# Side-chain swaps in a minibinder against a transposase-family protein

The target was a transposase IS116/IS110/IS902 C-terminal domain-containing protein from the Terrabacteria group.

Target sequence: MQLHLRHIDTLDEQLQILNQMIAEAMQSFDQACQALGTIPGIGEQTAQVIIAEIGVDMNVFADAAHLASWAGVCPGQNESAGRQRSSHTYGGNVYLRAALGTAALGAIKHKESFLAARYRRLYLRRGGSRALVAVEHTIIVAIWHLLANGEVFKELGPDYYDQRNKDRAKSRAVKELERLGYEVQLDSVA

Starting binder: MSRFERVYREAVEAARGVPDPEREYRLIQAVKAFYDRARDSSPRDQLRALRELERILRVLRRLLRR

The predicted pose of the binder on its target:
């Protein structure tokens, strides 16, 4: 004997059905959404929200900085006379800001990524809120270049800042010796 | 009329822009089912549902308007 039980869908089950239907409707933007998805921390829903808010035509923004300002994630917007404003969101689209926040939080979970390395480096100097905004800014700038130029997200790796610091220290030492009148030739010892 | 009901009605109207009649019908029914389920939920769940419908509405408007 087969017993049929009435199943009452939860709110989350109904939302899942809706999200699946939205994904099907988004097929005309699949290429743009896939490009955004190459950025660590950007999933399908986050990519959909970002594309819905900014479109795919980056000509409406003069450059990546204009898009970042429009989104409210420009560096220094949270500072006034050297103070951090942790609760202040510089103008822009509240839905886009929330999507970038979700993306940044997801990105820092990818511990071998450049975005996570950028978060950790800035966290030590400026705290979590400002570090997260900086990751959000990096993400929206990357998005502008992906959409404007057909570029791919360039993963610089978790060691980027360590290598840059070594290269900068080496360059400064060489320049100082050259200023003092020496000809410099470097040989690695390891 | 509540903001929740207003956003719901706007989402249904945006869904009418879907060119495939079967997809249009299914999407409208899914929006209605979600709204009807949320109406009977707690105030906290209704607020969450409102925010989800607002997200969906903005996605639909971008997809179906140029």
């Amino acid at each position: 004997m087969q017993l049929h039980l009435r199943h009452i869908d939860t709110l989350d089950e109904q939302l899942q059905i809706l999200n699946q239907m939205i994904a099907e409707a988004m097929q005309s933007f699949d290429q743009a959404c896939q490009a955004l998805g190459t950025i660590p921390g950007i999933g399908e829903q986050t990519a959909q929200v970002i594309i819905a808010e900014i479109g795919v035509d980056m000509n409406v923004f003069a450059d990546a900085a204009h898009l970042a300002s429009w989104a409210g994630v420009c560096p220094g917007q949270n500072e006034s006379a050297g103070r951090q404003r942790s609760s202040h969101t510089y103008g822009g689209n509240v839905y886009l800001r929330a999507a970038l926040g979700t993306a940044a939080l997801g990105a820092i979970k990818h511990k071998e990524s450049f975005l996570a390395a950028r978060y950790r480096r800035l966290y030590l100097r400026r705290g979590g809120s400002r570090a997260l905004v900086a990751v959000e800014h990096t993400i929206i700038v990357a998005i502008w270049h992906l959409l404007a130029n057909g570029e791919v997200f360039k993963e610089l790796g978790p060691d980027y800042y360590d290598q840059r610091n070594k290269d900068r220290a080496k360059s400064r030492a060489v320049k100082e010796l050259e200023r003092l009148g020496y000809e410099v030739q470097l040989d690695s010892v390891a | 009329m509540s903001r929740f009901e207003r956003v719901y009605r706007e989402a249904v109207e945006a869904a009418r822009g879907v060119p495939d009649p079967e997809r249009e019908y299914r999407l409208i029914q899914a929006v209605k089912a979600f709204y009807d389920r949320a109406r009977d939920s707690s105030p906290r769940d209704q607020l969450r549902a409102l925010r989800e419908l607002e997200r969906i509405l903005r996605v639909l408007r971008r997809l179906l308007r140029r």

All structures and binding changes here were computed, not measured, and reflect how favorably each mutant's predicted interface was judged.

## 1. Positions 33 and 59

The binder swaps Ala33→Val + Val59→Asn had a strongly negative predicted effect, so the starting design remained the running best. Ala33, in helix 2, had only grazed target Gln14, while Val59, in helix 3, had rested against target Met26, Gln48 and Ala52. The mutant could not be placed reliably on the target. A polar amide may have suited this largely nonpolar site poorly, although the added bulk at 33 could also have contributed.

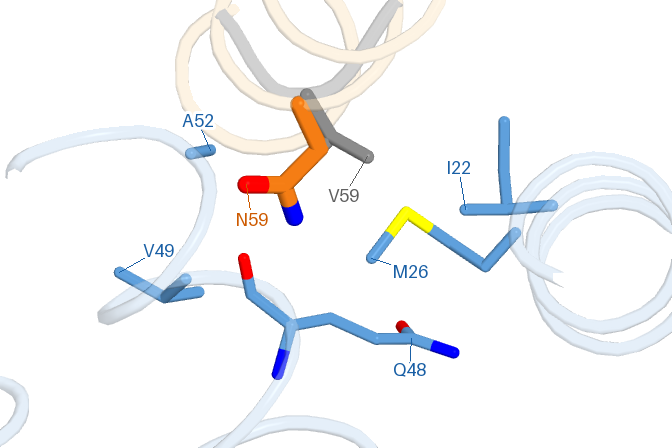
Val59→Asn near target Ile22, Met26, Gln48, Val49 and Ala52, with the mutant overlaid on the earlier pose (old side chain gray, new orange, target residues blue). Only one of the repeated predictions is pictured each time, with dashes for its possible hydrogen bonds; the discussion ignores those that don't recur across predictions.

## 2. Position 59

For Val59→Ile, the predicted effect was positive, and the mutant became the running best. Isoleucine kept the contacts with target Met26 and Gln48 and exchanged Ala52 for Ile22. It preserves valine's branching near the backbone while adding one carbon, which probably filled the nonpolar space more fully.

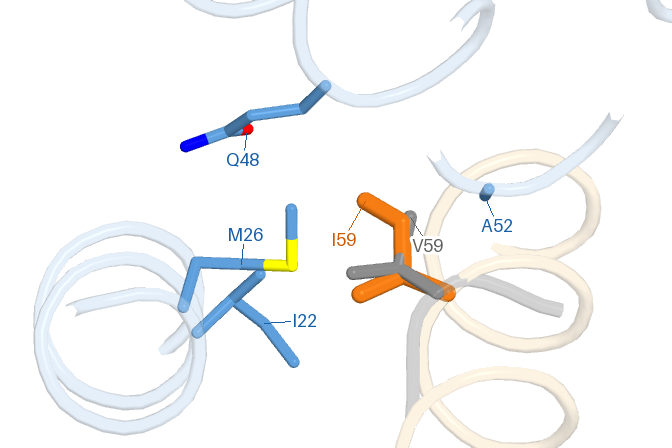
Val59→Ile with target Ile22, Met26, Gln48 and Ala52.

## 3. Positions 27, 34 and 64

Leu27→Met + Phe34→Met + Leu64→Phe gave a large positive predicted effect, and all three swaps were carried forward. The methionines in helix 2 kept their predecessors' target partners: Met21 for position 27, and Leu11, Gln14, Leu15 and Leu18 for position 34. In the binder's C-terminal loop, Leu64 had made no consistent contact, whereas Phe64 reached target Ala25. Binder Arg62 also gained a salt bridge to target Glu53. The ring at 64 plausibly extended the hydrophobic interface, but this mutant alone could not apportion the credit.

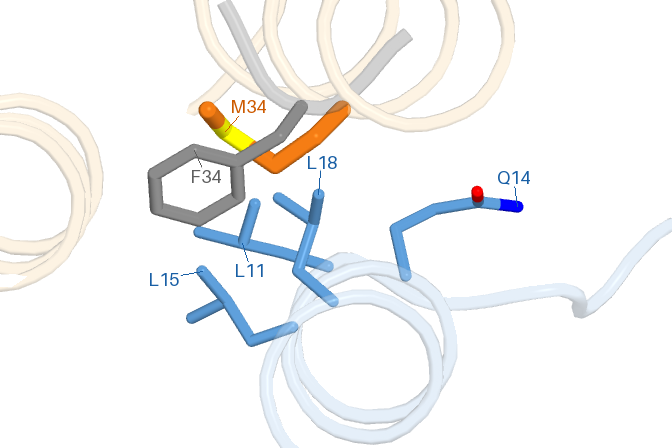
Phe34→Met with target Leu11, Gln14, Leu15 and Leu18.

## 4. Positions 27 and 34

Met27→Leu + Met34→Phe produced a positive predicted effect and became the running best. Leu27 touched target Ile22 as well as Met21, and Phe34 kept the same partners. Binder Arg23 gained hydrogen bonds to target Gln27 and the Glu24 backbone, while binder Ile59 lost target Ile22. Leucine and phenylalanine, being less flexible than methionine, may have fitted the target's helix more firmly.

With both methionines reverted, this design differed from mutant 2 only by Leu64→Phe, isolating that swap as the source of a large predicted gain.

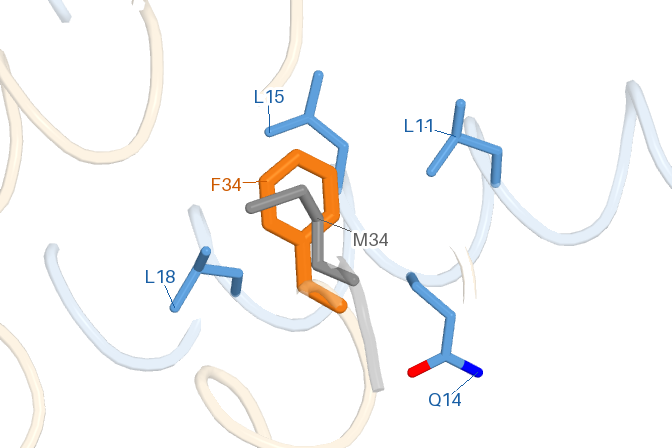
Met34→Phe with target Leu11, Gln14, Leu15 and Leu18.

## 5. Positions 48 and 60

The predicted effect of Arg48→Tyr + Leu60→Ile, both in helix 3, was strongly negative, and neither swap was kept. Tyrosine lay against target Leu15 but could not replace arginine's salt bridge to target Asp12. Ile60 only brushed target Ile22, which leucine had contacted well, and binder Arg23 lost its hydrogen bonds. The missing charge pair, the altered shape at 60, or both could have been responsible.

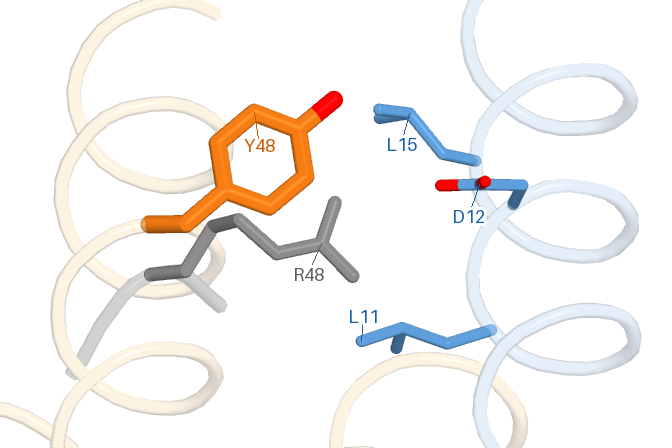
Arg48→Tyr with target Leu11, Asp12 and Leu15.

## 6. Position 64

Phe64→Arg was set aside after a plainly negative predicted effect. Arginine found no lasting partner where the ring had covered target Ala25. Binder Val18 also left that alanine, and binder Arg23 moved against it while losing its hydrogen bonds. Since leucine at 64 had likewise failed to engage the target, the position appeared to benefit from a broad ring more than from length or hydrophobicity alone.

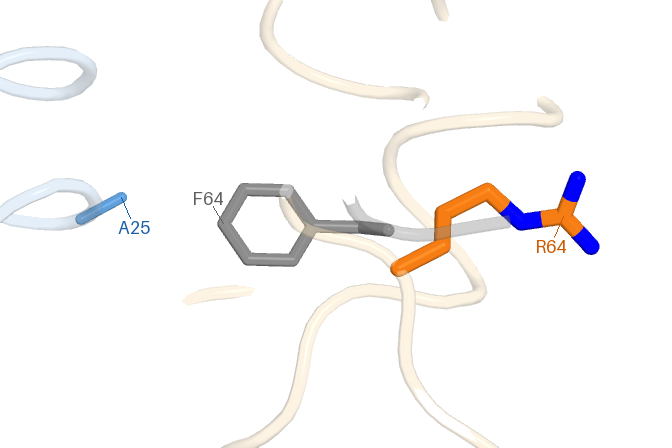
Phe64→Arg beside target Ala25.

## 7. Positions 37 and 62

With Arg37→Trp + Arg62→Ser, the predicted effect was sharply negative, leaving the running best unchanged. Trp37, in helix 2, retained target Thr10 and Leu11 and added Gln14. In helix 3, Arg62 had formed a salt bridge with target Glu53 and hydrogen bonds to the backbone of Ala52 and Glu53. Serine still touched Ala52 and hydrogen-bonded to Glu53, but lost the charge pair and backbone bonds. That loss offered a likely explanation, though tryptophan's bulk could not be excluded.

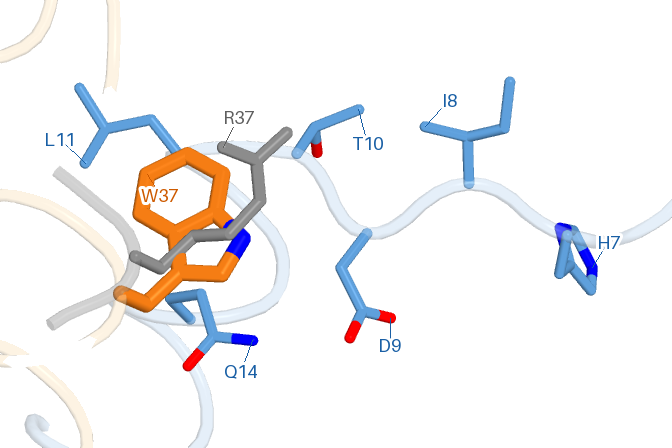
Arg37→Trp with target His7, Ile8, Asp9, Thr10, Leu11 and Gln14.

## 8. Position 37

Arg37→Leu was essentially neutral in its predicted effect and was not adopted. Leucine lay against target Thr10 and Leu11 just as arginine had. The useful part of Arg37 therefore seemed to be its hydrocarbon stem, with the charge adding little.

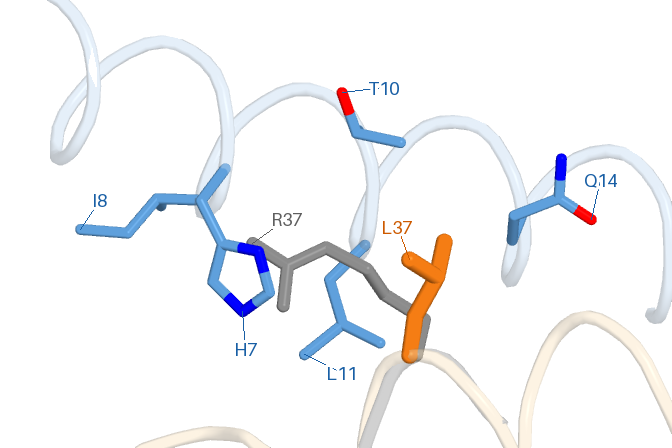
Arg37→Leu with target His7, Ile8, Thr10, Leu11 and Gln14.

## 9. Positions 23, 27 and 31

Arg23→Asn + Leu27→Val + Val31→Ile, all in helix 2, had a negligible predicted effect, and the running best stood. Asn23 lacked arginine's hydrogen bonds to target Glu24 and Gln27. Val27 held target Met21 but lost Ile22, and position 31 only skimmed target Leu18 before and after. The lost contacts were apparently worth little, unless other changes offset them, such as binder Arg58 settling closer against target Glu53.

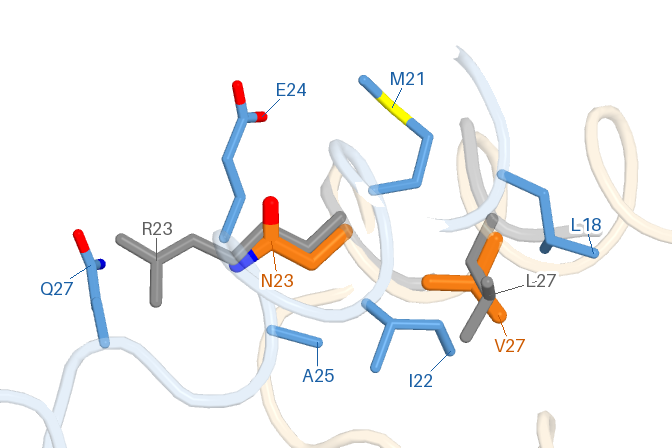
Leu27→Val and Arg23→Asn with target Leu18, Met21, Ile22, Glu24, Ala25 and Gln27.

## 10. Positions 30, 55 and 63

A strongly negative predicted effect followed Ala30→Trp + Arg55→Gln + Leu63→Phe, and the swaps were discarded. Ala30, in helix 2, had sat against target Leu18 and Met21. In helix 3, Arg55 had hydrogen-bonded to target Asn19 and lain along Gln45 and Val49, while Leu63 had met target Met26, Phe29 and Ala52. No dependable binding arrangement emerged for the mutant. Either new ring could have crowded its site, and glutamine lacked arginine's reach, so the cause remained unresolved.

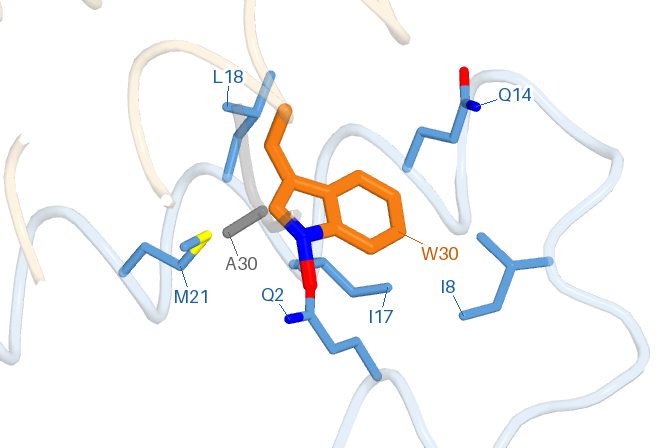
Ala30→Trp with target Gln2, Ile8, Gln14, Ile17, Leu18 and Met21.

## 11. Positions 34, 59 and 62

Phe34→Tyr + Ile59→Leu + Arg62→Glu was markedly negative in predicted effect and went no further. Tyr34 preserved phenylalanine's contacts. Leu59 gave up isoleucine's hold on target Val49 and Ala52 for glancing contact with Ile22 and Met26, and binder Arg55 lost target Gln45 and Val49. Glu62 put a negative charge beside target Glu53, replacing a salt bridge with likely repulsion. This echoed mutant 7, although the poorer fit at 59 may have shared the blame.

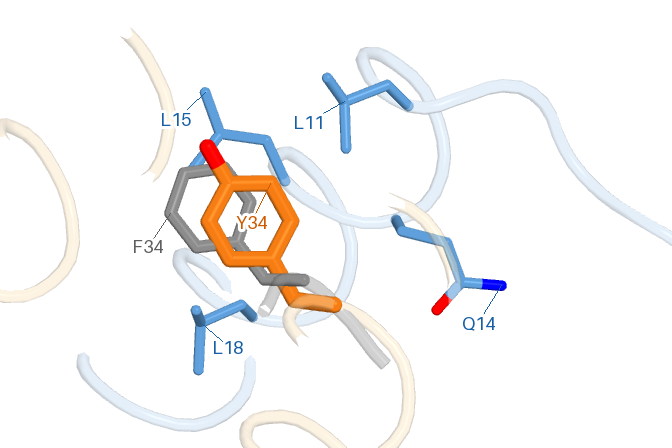
Phe34→Tyr with target Leu11, Gln14, Leu15 and Leu18.

## 12. Positions 23 and 55

For Arg23→Phe + Arg55→Lys, the predicted effect was negative and large, so both arginines stayed. Phe23 traded hydrogen bonds for contact with target Met21, Glu24 and Ala25. Lys55 kept the positive charge but lost target Asn19 and Val49, and scarcely reached Gln45. Because mutant 9 had tolerated losing the Arg23 bonds, suspicion fell on position 55, where arginine's flat, hydrogen-bonding tip may matter more than its charge. Disturbance by the new ring remained possible.

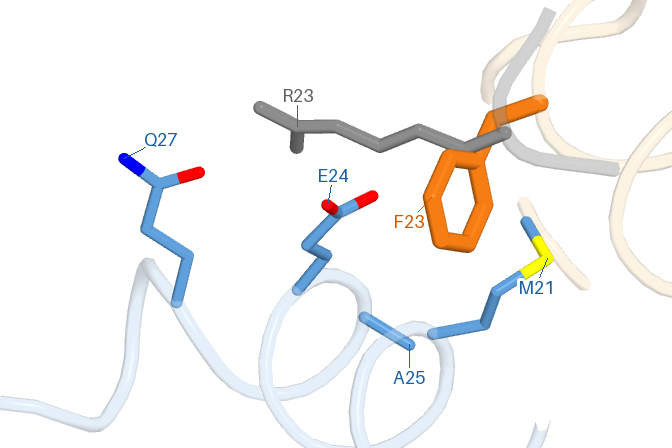
Arg23→Phe with target Met21, Glu24, Ala25 and Gln27.

## 13. Position 63

Leu63→Glu had a severely negative predicted effect and was dropped. Leucine had occupied a hydrophobic patch formed by target Met26, Phe29 and Ala52, and without it the binder's position became uncertain. Burying a carboxylate there would mean shedding its water with no compensating partner, the likely reason this single swap cost so much.

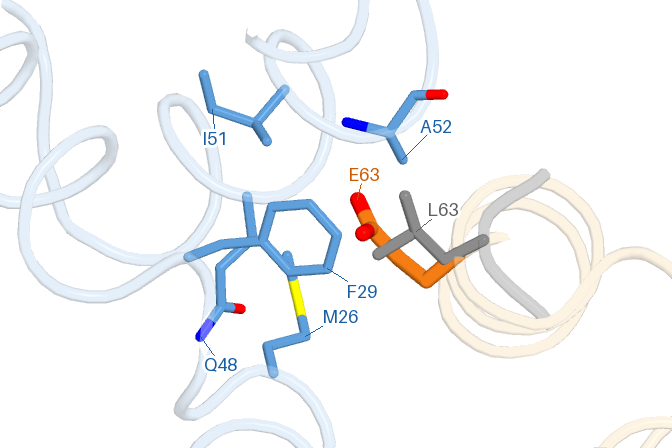
Leu63→Glu near target Met26, Phe29, Gln48, Ile51 and Ala52, with the mutant overlaid on the earlier pose.

## 14. Position 56

The predicted effect of Ile56→Glu was strongly negative, and the running best kept its isoleucine. This helix 3 residue had spanned target Leu18 and Ile22. Glutamate retained only Ile22, and neighboring binder Arg55 lost its hydrogen bond to target Asn19. As at 63, a charge seemed ill suited to a hydrocarbon surface.

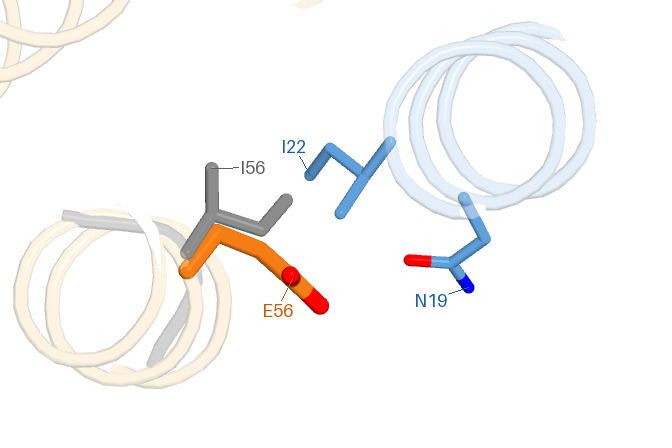
Ile56→Glu near target Asn19 and Ile22, with the earlier binder overlaid on the new pose.

## 15. Positions 27, 38 and 59

Leu27→Phe + Ala38→Gly + Ile59→Phe yielded a large negative predicted effect and was not retained. Phe27 kept target Met21 and Ile22, and position 38 remained marginal to target Leu11. Phe59 added target Ile22 and Gln48 to Val49 and Ala52, while binder Leu60 lost Ile22 and binder Val18 lost target Ala25. The contacts did not clearly explain the decline. The rings may have displaced their neighbors, or glycine may have weakened helix 2.

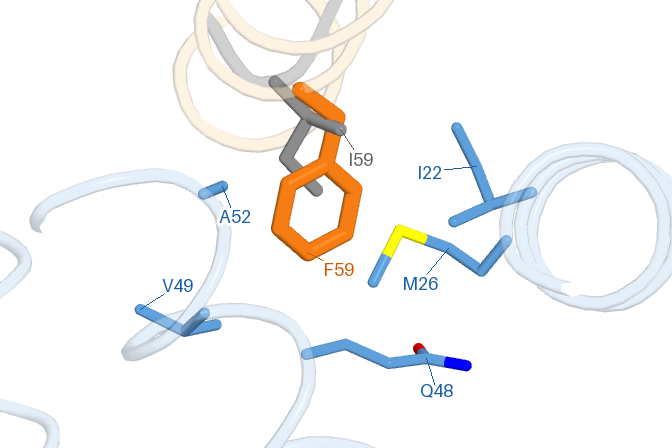
Ile59→Phe with target Ile22, Met26, Gln48, Val49 and Ala52.

## 16. Positions 23, 34 and 37

Arg23→Ala + Phe34→Tyr + Arg37→Lys came out about neutral in predicted effect and did not replace the running best. Ala23 lost the hydrogen bonds to target Glu24 and Gln27. Tyr34 kept phenylalanine's partners, and Lys37 still lay along target Thr10 and Leu11. Tolerance of tyrosine here suggested that mutant 11 had suffered mainly from its swaps at 59 or 62.

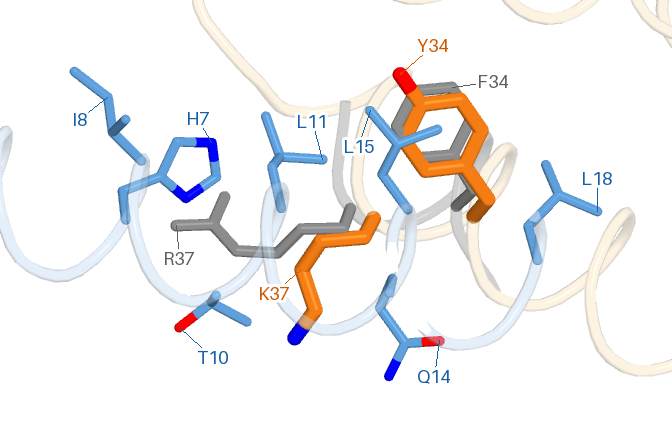
Phe34→Tyr and Arg37→Lys with target His7, Ile8, Thr10, Leu11, Gln14, Leu15 and Leu18.

## The final design

The overall best was mutant 4, which differed from the start by Val59→Ile + Leu64→Phe. Its interface was predicted with confidence and was judged far more favorable than the starting one.

Final binder: MSRFERVYREAVEAARGVPDPEREYRLIQAVKAFYDRARDSSPRDQLRALRELERILRILRRLFRR

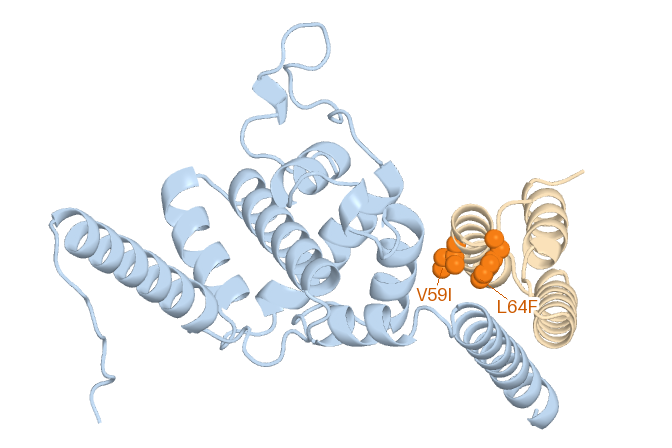
The whole final complex, with the target pale blue, the binder pale orange and side chains differing from the start as orange spheres.

## What this target wants

The predictions favored hydrophobic coverage of the target's Leu11, Leu15, Leu18, Met21 and Ile22, continuing to Ala25, Met26, Phe29 and Ala52. On the binder, single-swap comparisons supported Ile56, Ile59, Leu63 and Phe64: branched aliphatic side chains in helix 3, followed by an aromatic ring. Helix 2 supplied Leu27, a small Ala30 and Phe34, for which tyrosine appeared acceptable.

Around this surface, the favored design paired binder Arg48 with target Asp12, binder Arg55 with target Asn19, and binder Arg58 and Arg62 with target Glu53. Every mutant that replaced Arg48, Arg55 or Arg62 fared much worse, though always alongside other swaps, and Arg58 was never varied. Binder position 23 tolerated asparagine or alanine, and position 37 leucine or lysine.

The predictions argued most clearly against glutamate at binder positions 56 and 63 and arginine at 64. With less certainty, they discouraged an acidic residue facing target Glu53, asparagine at 59, and large rings at 30, 59 or 63.